The target is subunit E of an archaeal A-type ATP synthase.

Target sequence: MGLDELRKGMLEKAREEARALAREAEAEASSLTNKAKEQRSEILANAKREAKELIDAERNEAIANAHLEAKRELAKAKGELVDSVEKKVWSELLKVRSKKSSYSKLLHKLIDQGKRMLEGGTPIVYVRAEDRKLLKDLKGARLADKSIDCSGGAIITSADGRVRIDNTLEALFEEKQDAMRIEIRNAVLKK

Starting antibody Fv, numbered sequentially along each chain (H: heavy, L: light; residues without a prefix are the target's): VH: EVQLVESGGGLVQPGGSLRLSCAASGFSILVNSIHWVRQAPGKGLEWVAGIRPSLGITYYADSVKGRFTISADTSKNTAYLQMNSLRAEDTAVYYCARGTGPYFDSIDYWGQGTLVTVSS VL: DIQMTQSPSSLSASVGDRVTITCRASQDIGNFLAWYQQKPGKAPKLLISWGRTLQSGVPSRFSGSGSGTDFTLTISSLQPEDFATYYCQQAYSSLLTFGQGTKVEIK

Backbone model:
Amino acid sequence: MGLDELRKGMLEKAREEARALAREAEAEASSLTNKAKEQRSEILANAKREAKELIDAERNEAIANAHLEAKRELAKAKGELVDSVEKKVWSELLKVRSKKSSYSKLLHKLIDQGKRMLEGGTPIVYVRAEDRKLLKDLKGARLADKSIDCSGGAIITSADGRVRIDNTLEALFEEKQDAMRIEIRNAVLKK
Amino acid sequence: EVQLVESGGGLVQPGGSLRLSCAASGFSILVNSIHWVRQAPGKGLEWVAGIRPSLGITYYADSVKGRFTISADTSKNTAYLQMNSLRAEDTAVYYCARGTGPYFDSIDYWGQGTLVTVSS
Amino acid sequence: DIQMTQSPSSLSASVGDRVTITCRASQDIGNFLAWYQQKPGKAPKLLISWGRTLQSGVPSRFSGSGSGTDFTLTISSLQPEDFATYYCQQAYSSLLTFGQGTKVEIK
Repeated sequence: MGLDELRKGMLEKAREEARALAREAEAEASSLTNKAKEQRSEILANAKREAKELIDAERNEAIANAHLEAKRELAKAKGELVDSVEKKVWSELLKVRSKKSSYSKLLHKLIDQGKRMLEGGTPIVYVRAEDRKLLKDLKGARLADKSIDCSGGAIITSADGRVRIDNTLEALFEEKQDAMRIEIRNAVLKK
Repeated sequence: EVQLVESGGGLVQPGGSLRLSCAASGFSILVNSIHWVRQAPGKGLEWVAGIRPSLGITYYADSVKGRFTISADTSKNTAYLQMNSLRAEDTAVYYCARGTGPYFDSIDYWGQGTLVTVSS
Repeated sequence: DIQMTQSPSSLSASVGDRVTITCRASQDIGNFLAWYQQKPGKAPKLLISWGRTLQSGVPSRFSGSGSGTDFTLTISSLQPEDFATYYCQQAYSSLLTFGQGTKVEIK
């Protein structure tokens, strides 16, 4: 065994050790690269999950707000419809004035009802100008010189003006308004 | 509960226009009277206009006649005051108000008021 | 237009005093007069309608009297909360008019 063969053996051993270090370094680099890829995947998955949760929360809020807006708009439309129907009912009520003898009886009835609610003295009666003719022979009350701006009926006061009974068509309509609104709403909702 | 809520006040130049709204709740404006009453800063009450929707009748103070128009939309239970050709002396808080009956109006309910300022 | 003139324009009084405010109409308005109270920064409040009818929730120390052209608002025993400006208003005409107001100050 010559000196050259021993030198070759030592060199070959050194090269094998260098290749082993290179493989170790390459394995370490692959491990770091794989860990970095796993961290990136986890970061991206977490970000996607968080974004989805934010999007879902905003979507749910927007849907809830849209429902509230739709509910408010529907309630508004129903209220306007009820008000429109009440205007038509008022127009129909005013037709009670078209039959002179029937209206005259009603007017006297409303005045008599007001008179019965007052004590002492001679009551004062206020009517619209057009109705004064119907009260030429008014008994147990005085027809006021001043007319009122109403659609029909009468206001009846005590002699001193301290007590006032409003039996105008406006007051009678307003008195029954709650019952009318309920009945109209029920009719609208059933259809 | 009777409520009157005014809106539409603001700053406007002389000669400008503004529309005030009065949304009513707790009663129907159809068979009631609605009034606008204004109060200039540090001054008294001045009646401006009134409407009786059941009769289709409107009334105006001489100071605003021809410039202001009161109206009502009974289907919305809302009254309006259209103010045209505004002047500095129209600067006031404008109240919407309900009358107590079909005639001989005392005013039993008032809104909060809306400020109209007419200034260059 | 029916003009409404209030007197006095202002007054100062002590708690417990009897206070009287007058309102004169330029023509006979029967009983069709209202009285209002207004506190600074607030809307007016109806006290009395038809000359003497006290509104619900208004203390009994407030009273109205008069008819025709001369009307009076009386506060029988002035209270600290009665510091306000008071207005009369005629309701005889559909063209409503207010008095110029009476400021009541507590001494």

Every structure and outcome here comes from computed predictions, with no affinity measured.

The first variant, judged against the starting design as the reference, combines H:Leu55→Ile in CDR-H2 with H:Pro102→Ser in CDR-H3. The leucine lies against the loop of Asp149, Cys150 and Ser151, and the proline against Thr168 and Glu170. The pair is predicted to weaken binding greatly. No reliable binding mode emerges. Branching closer to the backbone may fit the loop poorly, or losing proline may loosen CDR-H3, but the effects cannot be separated.

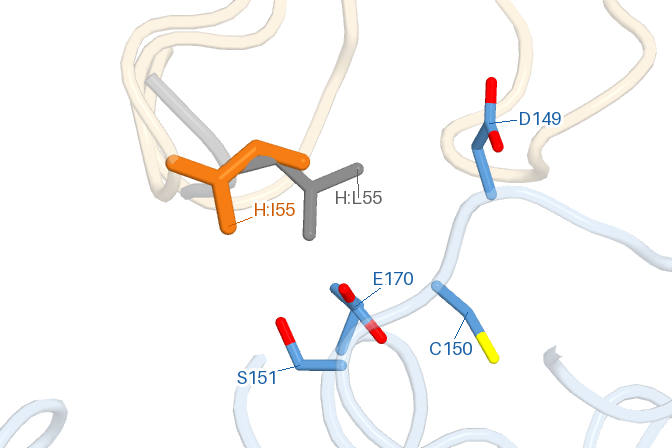
H:Leu55→Ile laid onto the reference pose near Asp149, Cys150 and Ser151, with the old side chain gray, the new one orange and target residues blue. In every panel, a dashed line is a polar contact in that particular model; the description keeps to bonds found in a majority of the models.

Next come H:Leu30→His and H:Asn32→His in CDR-H1, with H:Arg52→Tyr in CDR-H2. The leucine packs against Lys87, Trp90 and Phe173, the asparagine hydrogen-bonds to Glu174, and the arginine grazes Asp149. This variant ranks far lower, and its placement on the target is uncertain. A polar histidine may suit the aromatic patch less well than leucine, though any of the replacements could be responsible.

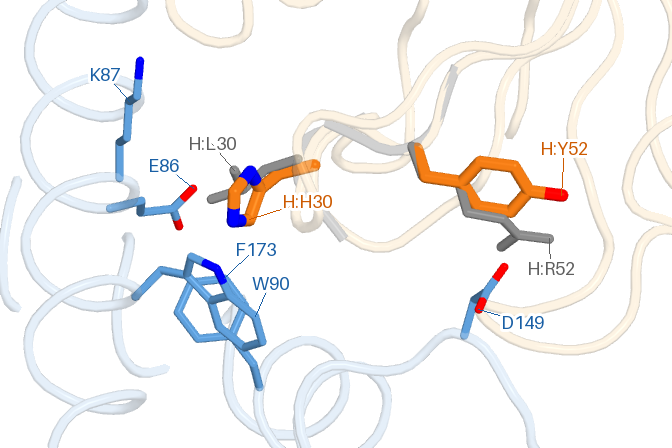
H:Leu30→His and H:Arg52→Tyr laid onto the reference pose near Lys87, Trp90, Phe173 and Asp149.

In CDR-L1, L:Phe32→Ser removes a ring that rests on Tyr126. The replacement is predicted to be tolerated, leaving the reference in place. Serine makes no lasting contact, but H:Phe104 gains packing against Ile155, and L:Trp50 a hydrogen bond to the Gly161 backbone. These adjustments may offset the loss.

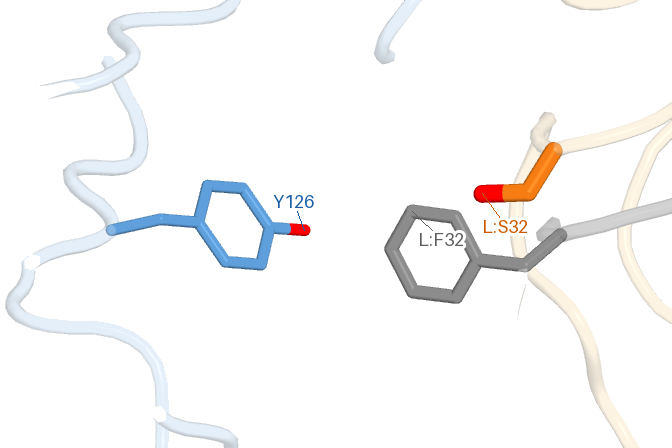
L:Phe32→Ser beside Tyr126.

L:Arg52→Gln changes a CDR-L2 residue that touches Arg162, placing like charges close together. Predicted binding is essentially unchanged, and the arginine stays. Glutamine keeps the packing without the positive charge, which suggests that the repulsion costs little.

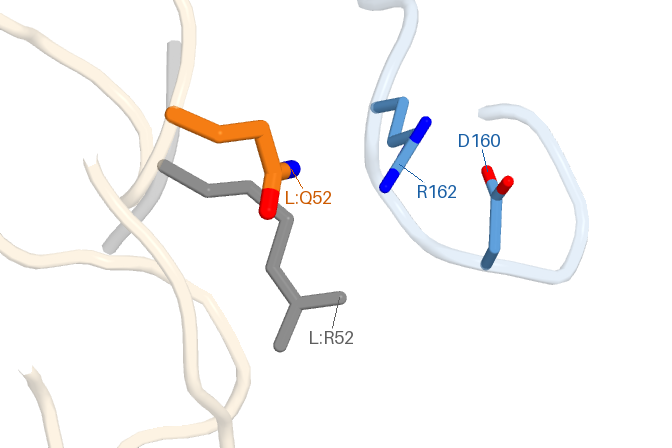
L:Arg52→Gln near Asp160 and Arg162.

Another variant joins H:Leu30→Phe, H:Val31→His and H:Pro102→Lys. The leucine and valine share Trp90 and Phe173, the valine also meets Glu170 and Glu174, and the proline sits on Thr168 and Glu170. The result is expected to be a much weaker binder. Prediction finds no dependable pose. All the new side chains are larger, so crowding is plausible, even with acidic residues nearby to welcome the lysine.

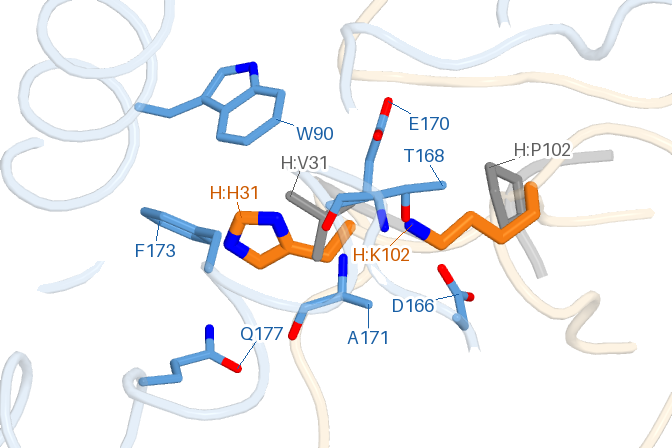
H:Pro102→Lys and H:Val31→His laid onto the reference pose near Trp90, Asp166, Thr168, Glu170 and Phe173.

L:Trp50→Asp replaces the CDR-L2 indole that covers Thr157 and Arg164. On its own, it is predicted to be severely damaging, and the complex is no longer modelled with confidence. Aspartate could in principle pair with Arg164, but the target seems to need the broad ring, which can shield a strand surface and lie against an arginine side chain.

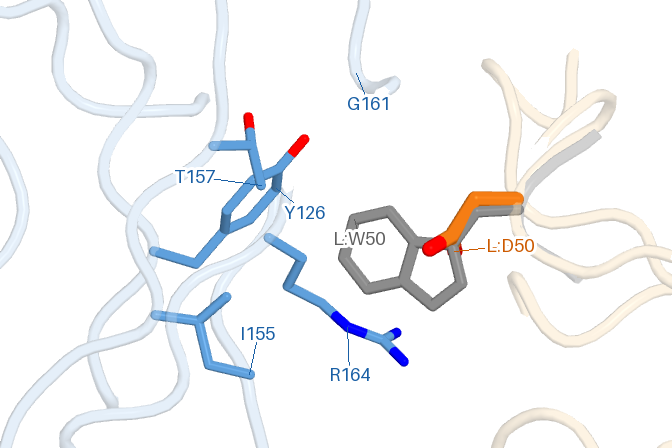
L:Trp50→Asp laid onto the reference pose near Thr157 and Arg164.

In CDR-L3, L:Tyr92→Ile alters a residue that packs against Lys146 and hydrogen-bonds to it through the antibody backbone. The variant is predicted to bind far more weakly. Its pose is too uncertain to yield contacts. Since isoleucine retains the backbone groups, the side chain is the likely cause: a flat ring may support the lysine and the loop's shape better than a branched group does.

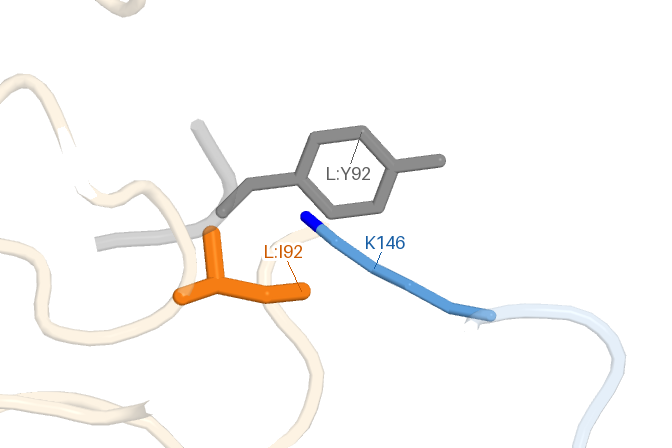
L:Tyr92→Ile beside Lys146.

H:Leu55→Ile and H:Pro102→Ser now return with H:Arg52→Asn. The old residues touch, respectively, the loop from Asp149 to Ser151, Thr168 with Glu170, and, faintly, Asp149. This combination ranks far below the reference. No convincing complex forms in the prediction, so asparagine offers no apparent rescue, and the individual effects remain unresolved.

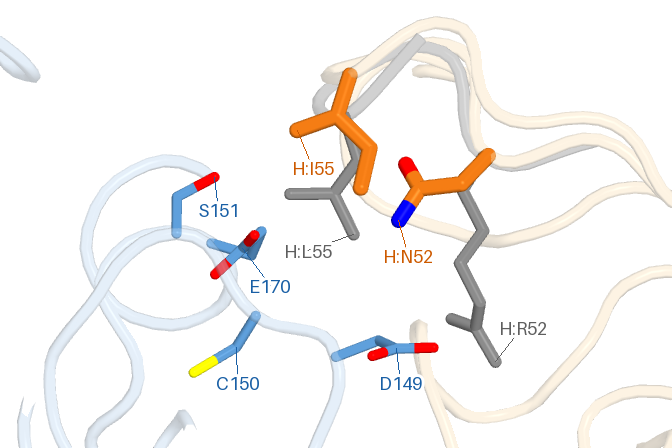
H:Leu55→Ile and H:Arg52→Asn laid onto the reference pose near Asp149, Cys150 and Ser151.

H:Ile57→Lys changes a CDR-H2 residue with no consistent target contact. It is predicted to strengthen binding, and this variant becomes the reference. Lysine forms a salt bridge with Asp149, while H:Phe104 loses its packing against Lys146. The gain probably comes from giving an idle position the length and positive charge to reach a carboxylate.

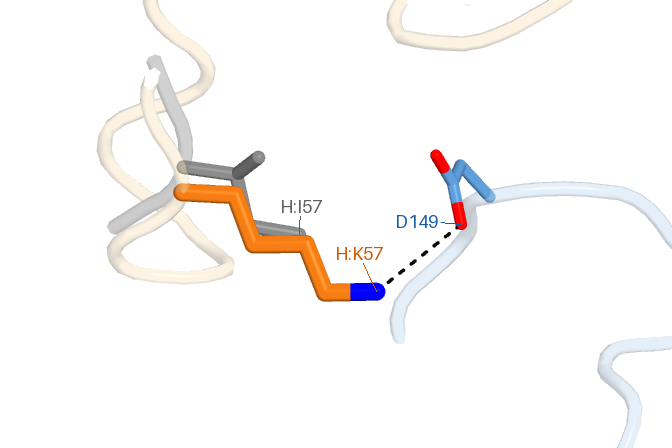
H:Ile57→Lys beside Asp149.

On that background come H:Val31→His, H:Asn32→Ala and H:Phe104→Leu. The valine sits among Trp90, Glu170, Phe173 and Glu174, the asparagine hydrogen-bonds to Glu174, and the CDR-H3 phenylalanine has no stable contact in this reference. A much weaker binder is expected. No trustworthy pose is available, but alanine cannot keep the side-chain hydrogen bond, and histidine may again crowd the valine's site. Neither explanation is tested alone.

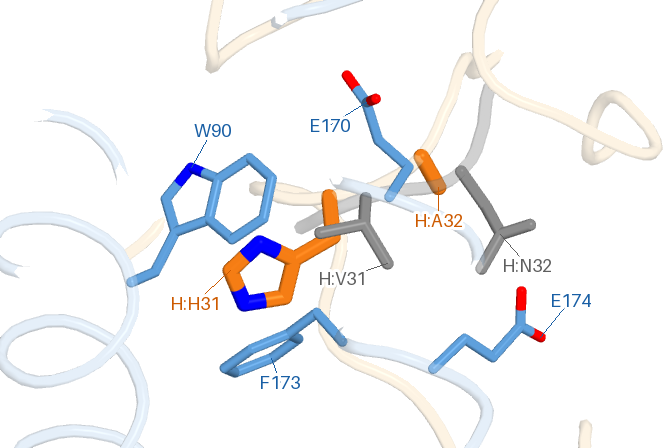
H:Val31→His and H:Asn32→Ala near Trp90, Glu170, Phe173 and Glu174.

H:Leu55→Val shortens the side chain lying on Asp149, Cys150 and Ser151. The variant ranks about level with the reference and is not carried forward. Valine keeps Cys150 and Ser151 but gives up Asp149, so a smaller hydrophobic group appears sufficient. Because valine branches near the backbone as isoleucine does, branching alone is unlikely to explain the earlier losses.

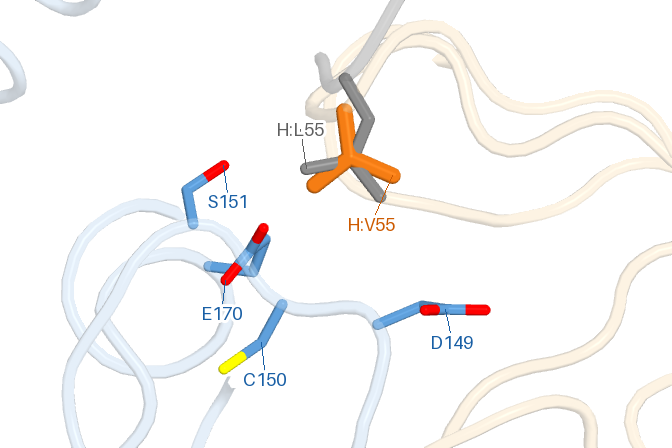
H:Leu55→Val beside Asp149, Cys150 and Ser151.

The same H:Leu55→Val is then combined with H:Asn32→Arg and L:Gly30→Arg. The leucine still contacts that loop, the asparagine hydrogen-bonds to Glu174, and the CDR-L1 glycine has no regular partner. Together the replacements are predicted to be advantageous, and all enter the reference. H:Arg32 packs against Glu174 and forms a salt bridge with it, L:Arg30 forms one with Asp145, and H:Val55 only brushes Ser151. As valine alone made little difference, the new charge pairs are the likely source of the gain, in unknown shares.

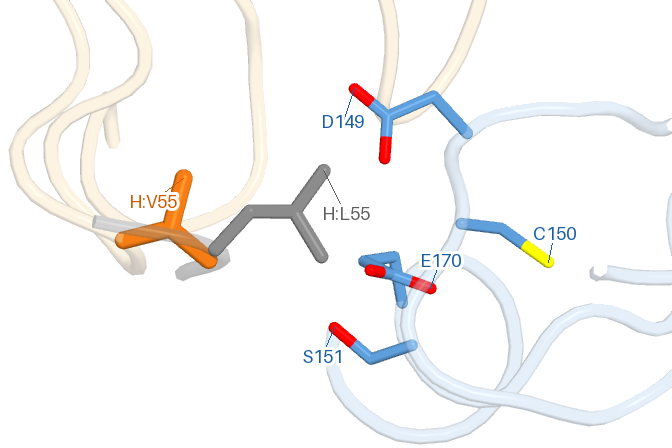
H:Leu55→Val near Asp149, Cys150, Ser151 and Glu170.

H:Arg32→His replaces the arginine now paired with Glu174. Predicted binding weakens sharply, with no well-defined pose. Histidine is shorter and mostly uncharged at neutral pH, so it probably cannot maintain the salt bridge. Yet neutral asparagine served here in earlier references, so the ring's shape may matter as well as the charge.

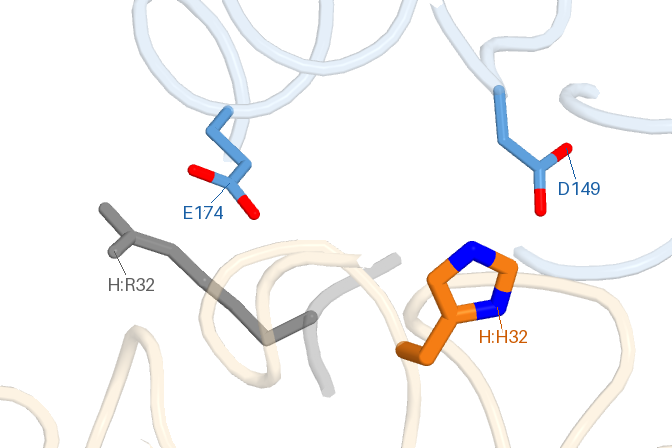
H:Arg32→His near Glu174 and Asp149.

In CDR-H3, H:Pro102→Gln accompanies H:Tyr103→Phe. The proline contacts Thr168 and Glu170, and the tyrosine Ile148, Asp149 and Ile155. The pair is predicted to be tolerated without clear benefit, so the reference stands. Glutamine packs against Asp166 and hydrogen-bonds to it, while phenylalanine lies on Lys146, Ile148 and Asp149. Elsewhere, L:Asn31 and L:Trp50 gain contact with Gly161, the asparagine also bonding to its backbone. New contacts seem to balance those lost, and neither the proline nor the tyrosine hydroxyl looks essential.

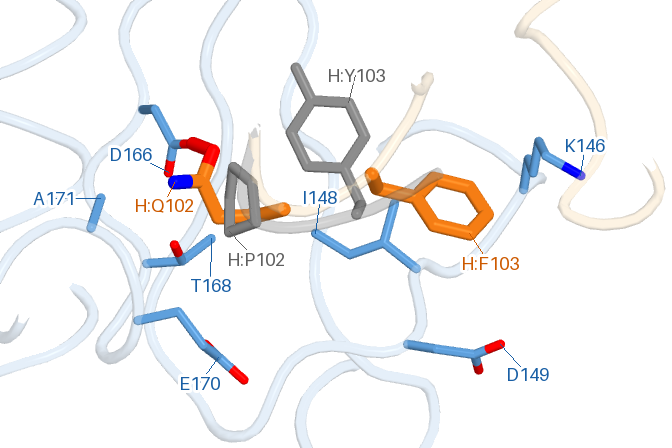
H:Tyr103→Phe and H:Pro102→Gln, with the old binder laid onto the new pose, near Lys146, Ile148, Asp149, Asp166 and Thr168.

H:Pro102→Ser is now paired with L:Asn31→Ala in CDR-L1. The proline rests on Thr168 and Glu170, while the asparagine only just reaches Tyr126. This variant is predicted to bind more tightly and becomes the reference. Serine hydrogen-bonds to Asp166 and Thr168, packs against the latter, and also bonds to Asp166 through its backbone. Alanine settles against Gly161, H:Phe104 gains Ile155, and L:Arg30 gains hydrogen bonds to Thr157 and the Ser158 backbone. Serine offers a hydroxyl and a backbone NH that proline lacks, which plausibly suits this polar strand, although alanine may share the credit. The earlier losses with serine may therefore reflect H:Leu55→Ile or the different background.

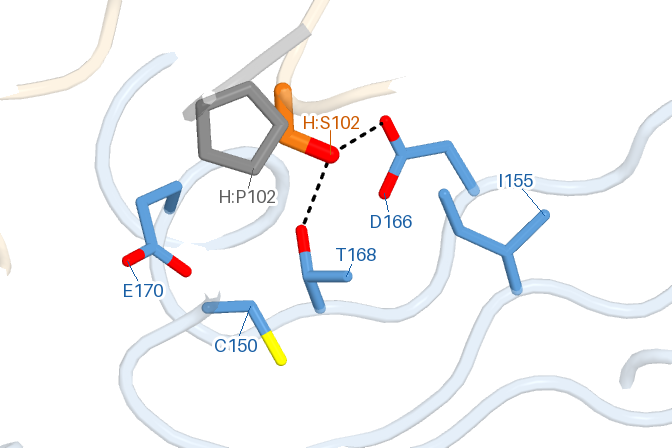
H:Pro102→Ser near Asp166, Thr168 and Glu170.

This is the best design overall. It ranks far above the start, has a confidently predicted interface, and carries H:Asn32→Arg, H:Leu55→Val, H:Ile57→Lys, H:Pro102→Ser, L:Gly30→Arg and L:Asn31→Ala.

Final sequence: VH: EVQLVESGGGLVQPGGSLRLSCAASGFSILVRSIHWVRQAPGKGLEWVAGIRPSVGKTYYADSVKGRFTISADTSKNTAYLQMNSLRAEDTAVYYCARGTGSYFDSIDYWGQGTLVTVSS VL: DIQMTQSPSSLSASVGDRVTITCRASQDIRAFLAWYQQKPGKAPKLLISWGRTLQSGVPSRFSGSGSGTDFTLTISSLQPEDFATYYCQQAYSSLLTFGQGTKVEIK

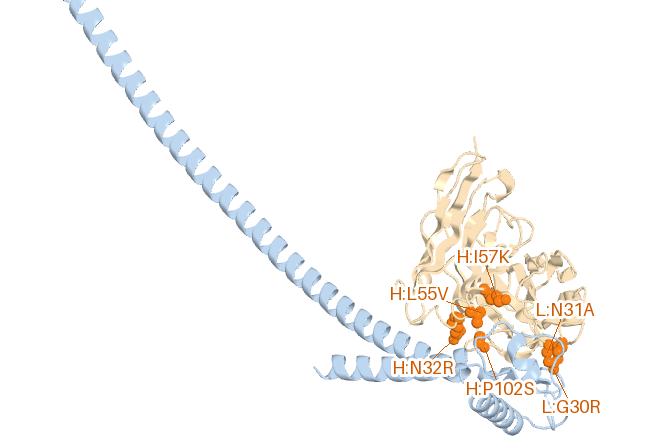
The final complex, with the target pale blue, the binder pale orange and side chains that differ from the start shown as orange spheres.

For this target, the predictions favor long, positively charged side chains near acidic residues: H:Arg32 at Glu174 and H:Lys57 at Asp149, although the lysine shows only packing in the final model. L:Arg30 likewise ends without its salt bridge, instead hydrogen-bonding to Tyr126, Thr157 and the backbone of Ser158 and Ala159. A small hydrogen-bond donor at H:Ser102 suits Asp166 and Thr168, and a small side chain at L:Ala31 fits against Gly161.

The predictions also favor keeping aromatic rings at L:Trp50 against Arg164 and L:Tyr92 against Lys146, while the rings of H:Tyr103 and H:Phe104 cover Ile148 and its neighbors. Modest hydrophobic side chains appear suitable at H:Leu30 and H:Val31 on the Trp90 patch, and at H:Val55 along the Cys150 loop. L:Phe32 and L:Arg52 allow more freedom. The clearest replacements to avoid are L:Trp50→Asp, L:Tyr92→Ile and H:Arg32→His. Larger residues at H:Leu30 or H:Val31, H:Leu55→Ile and replacements of H:Arg52 also call for caution, though their predicted losses occur only in combinations.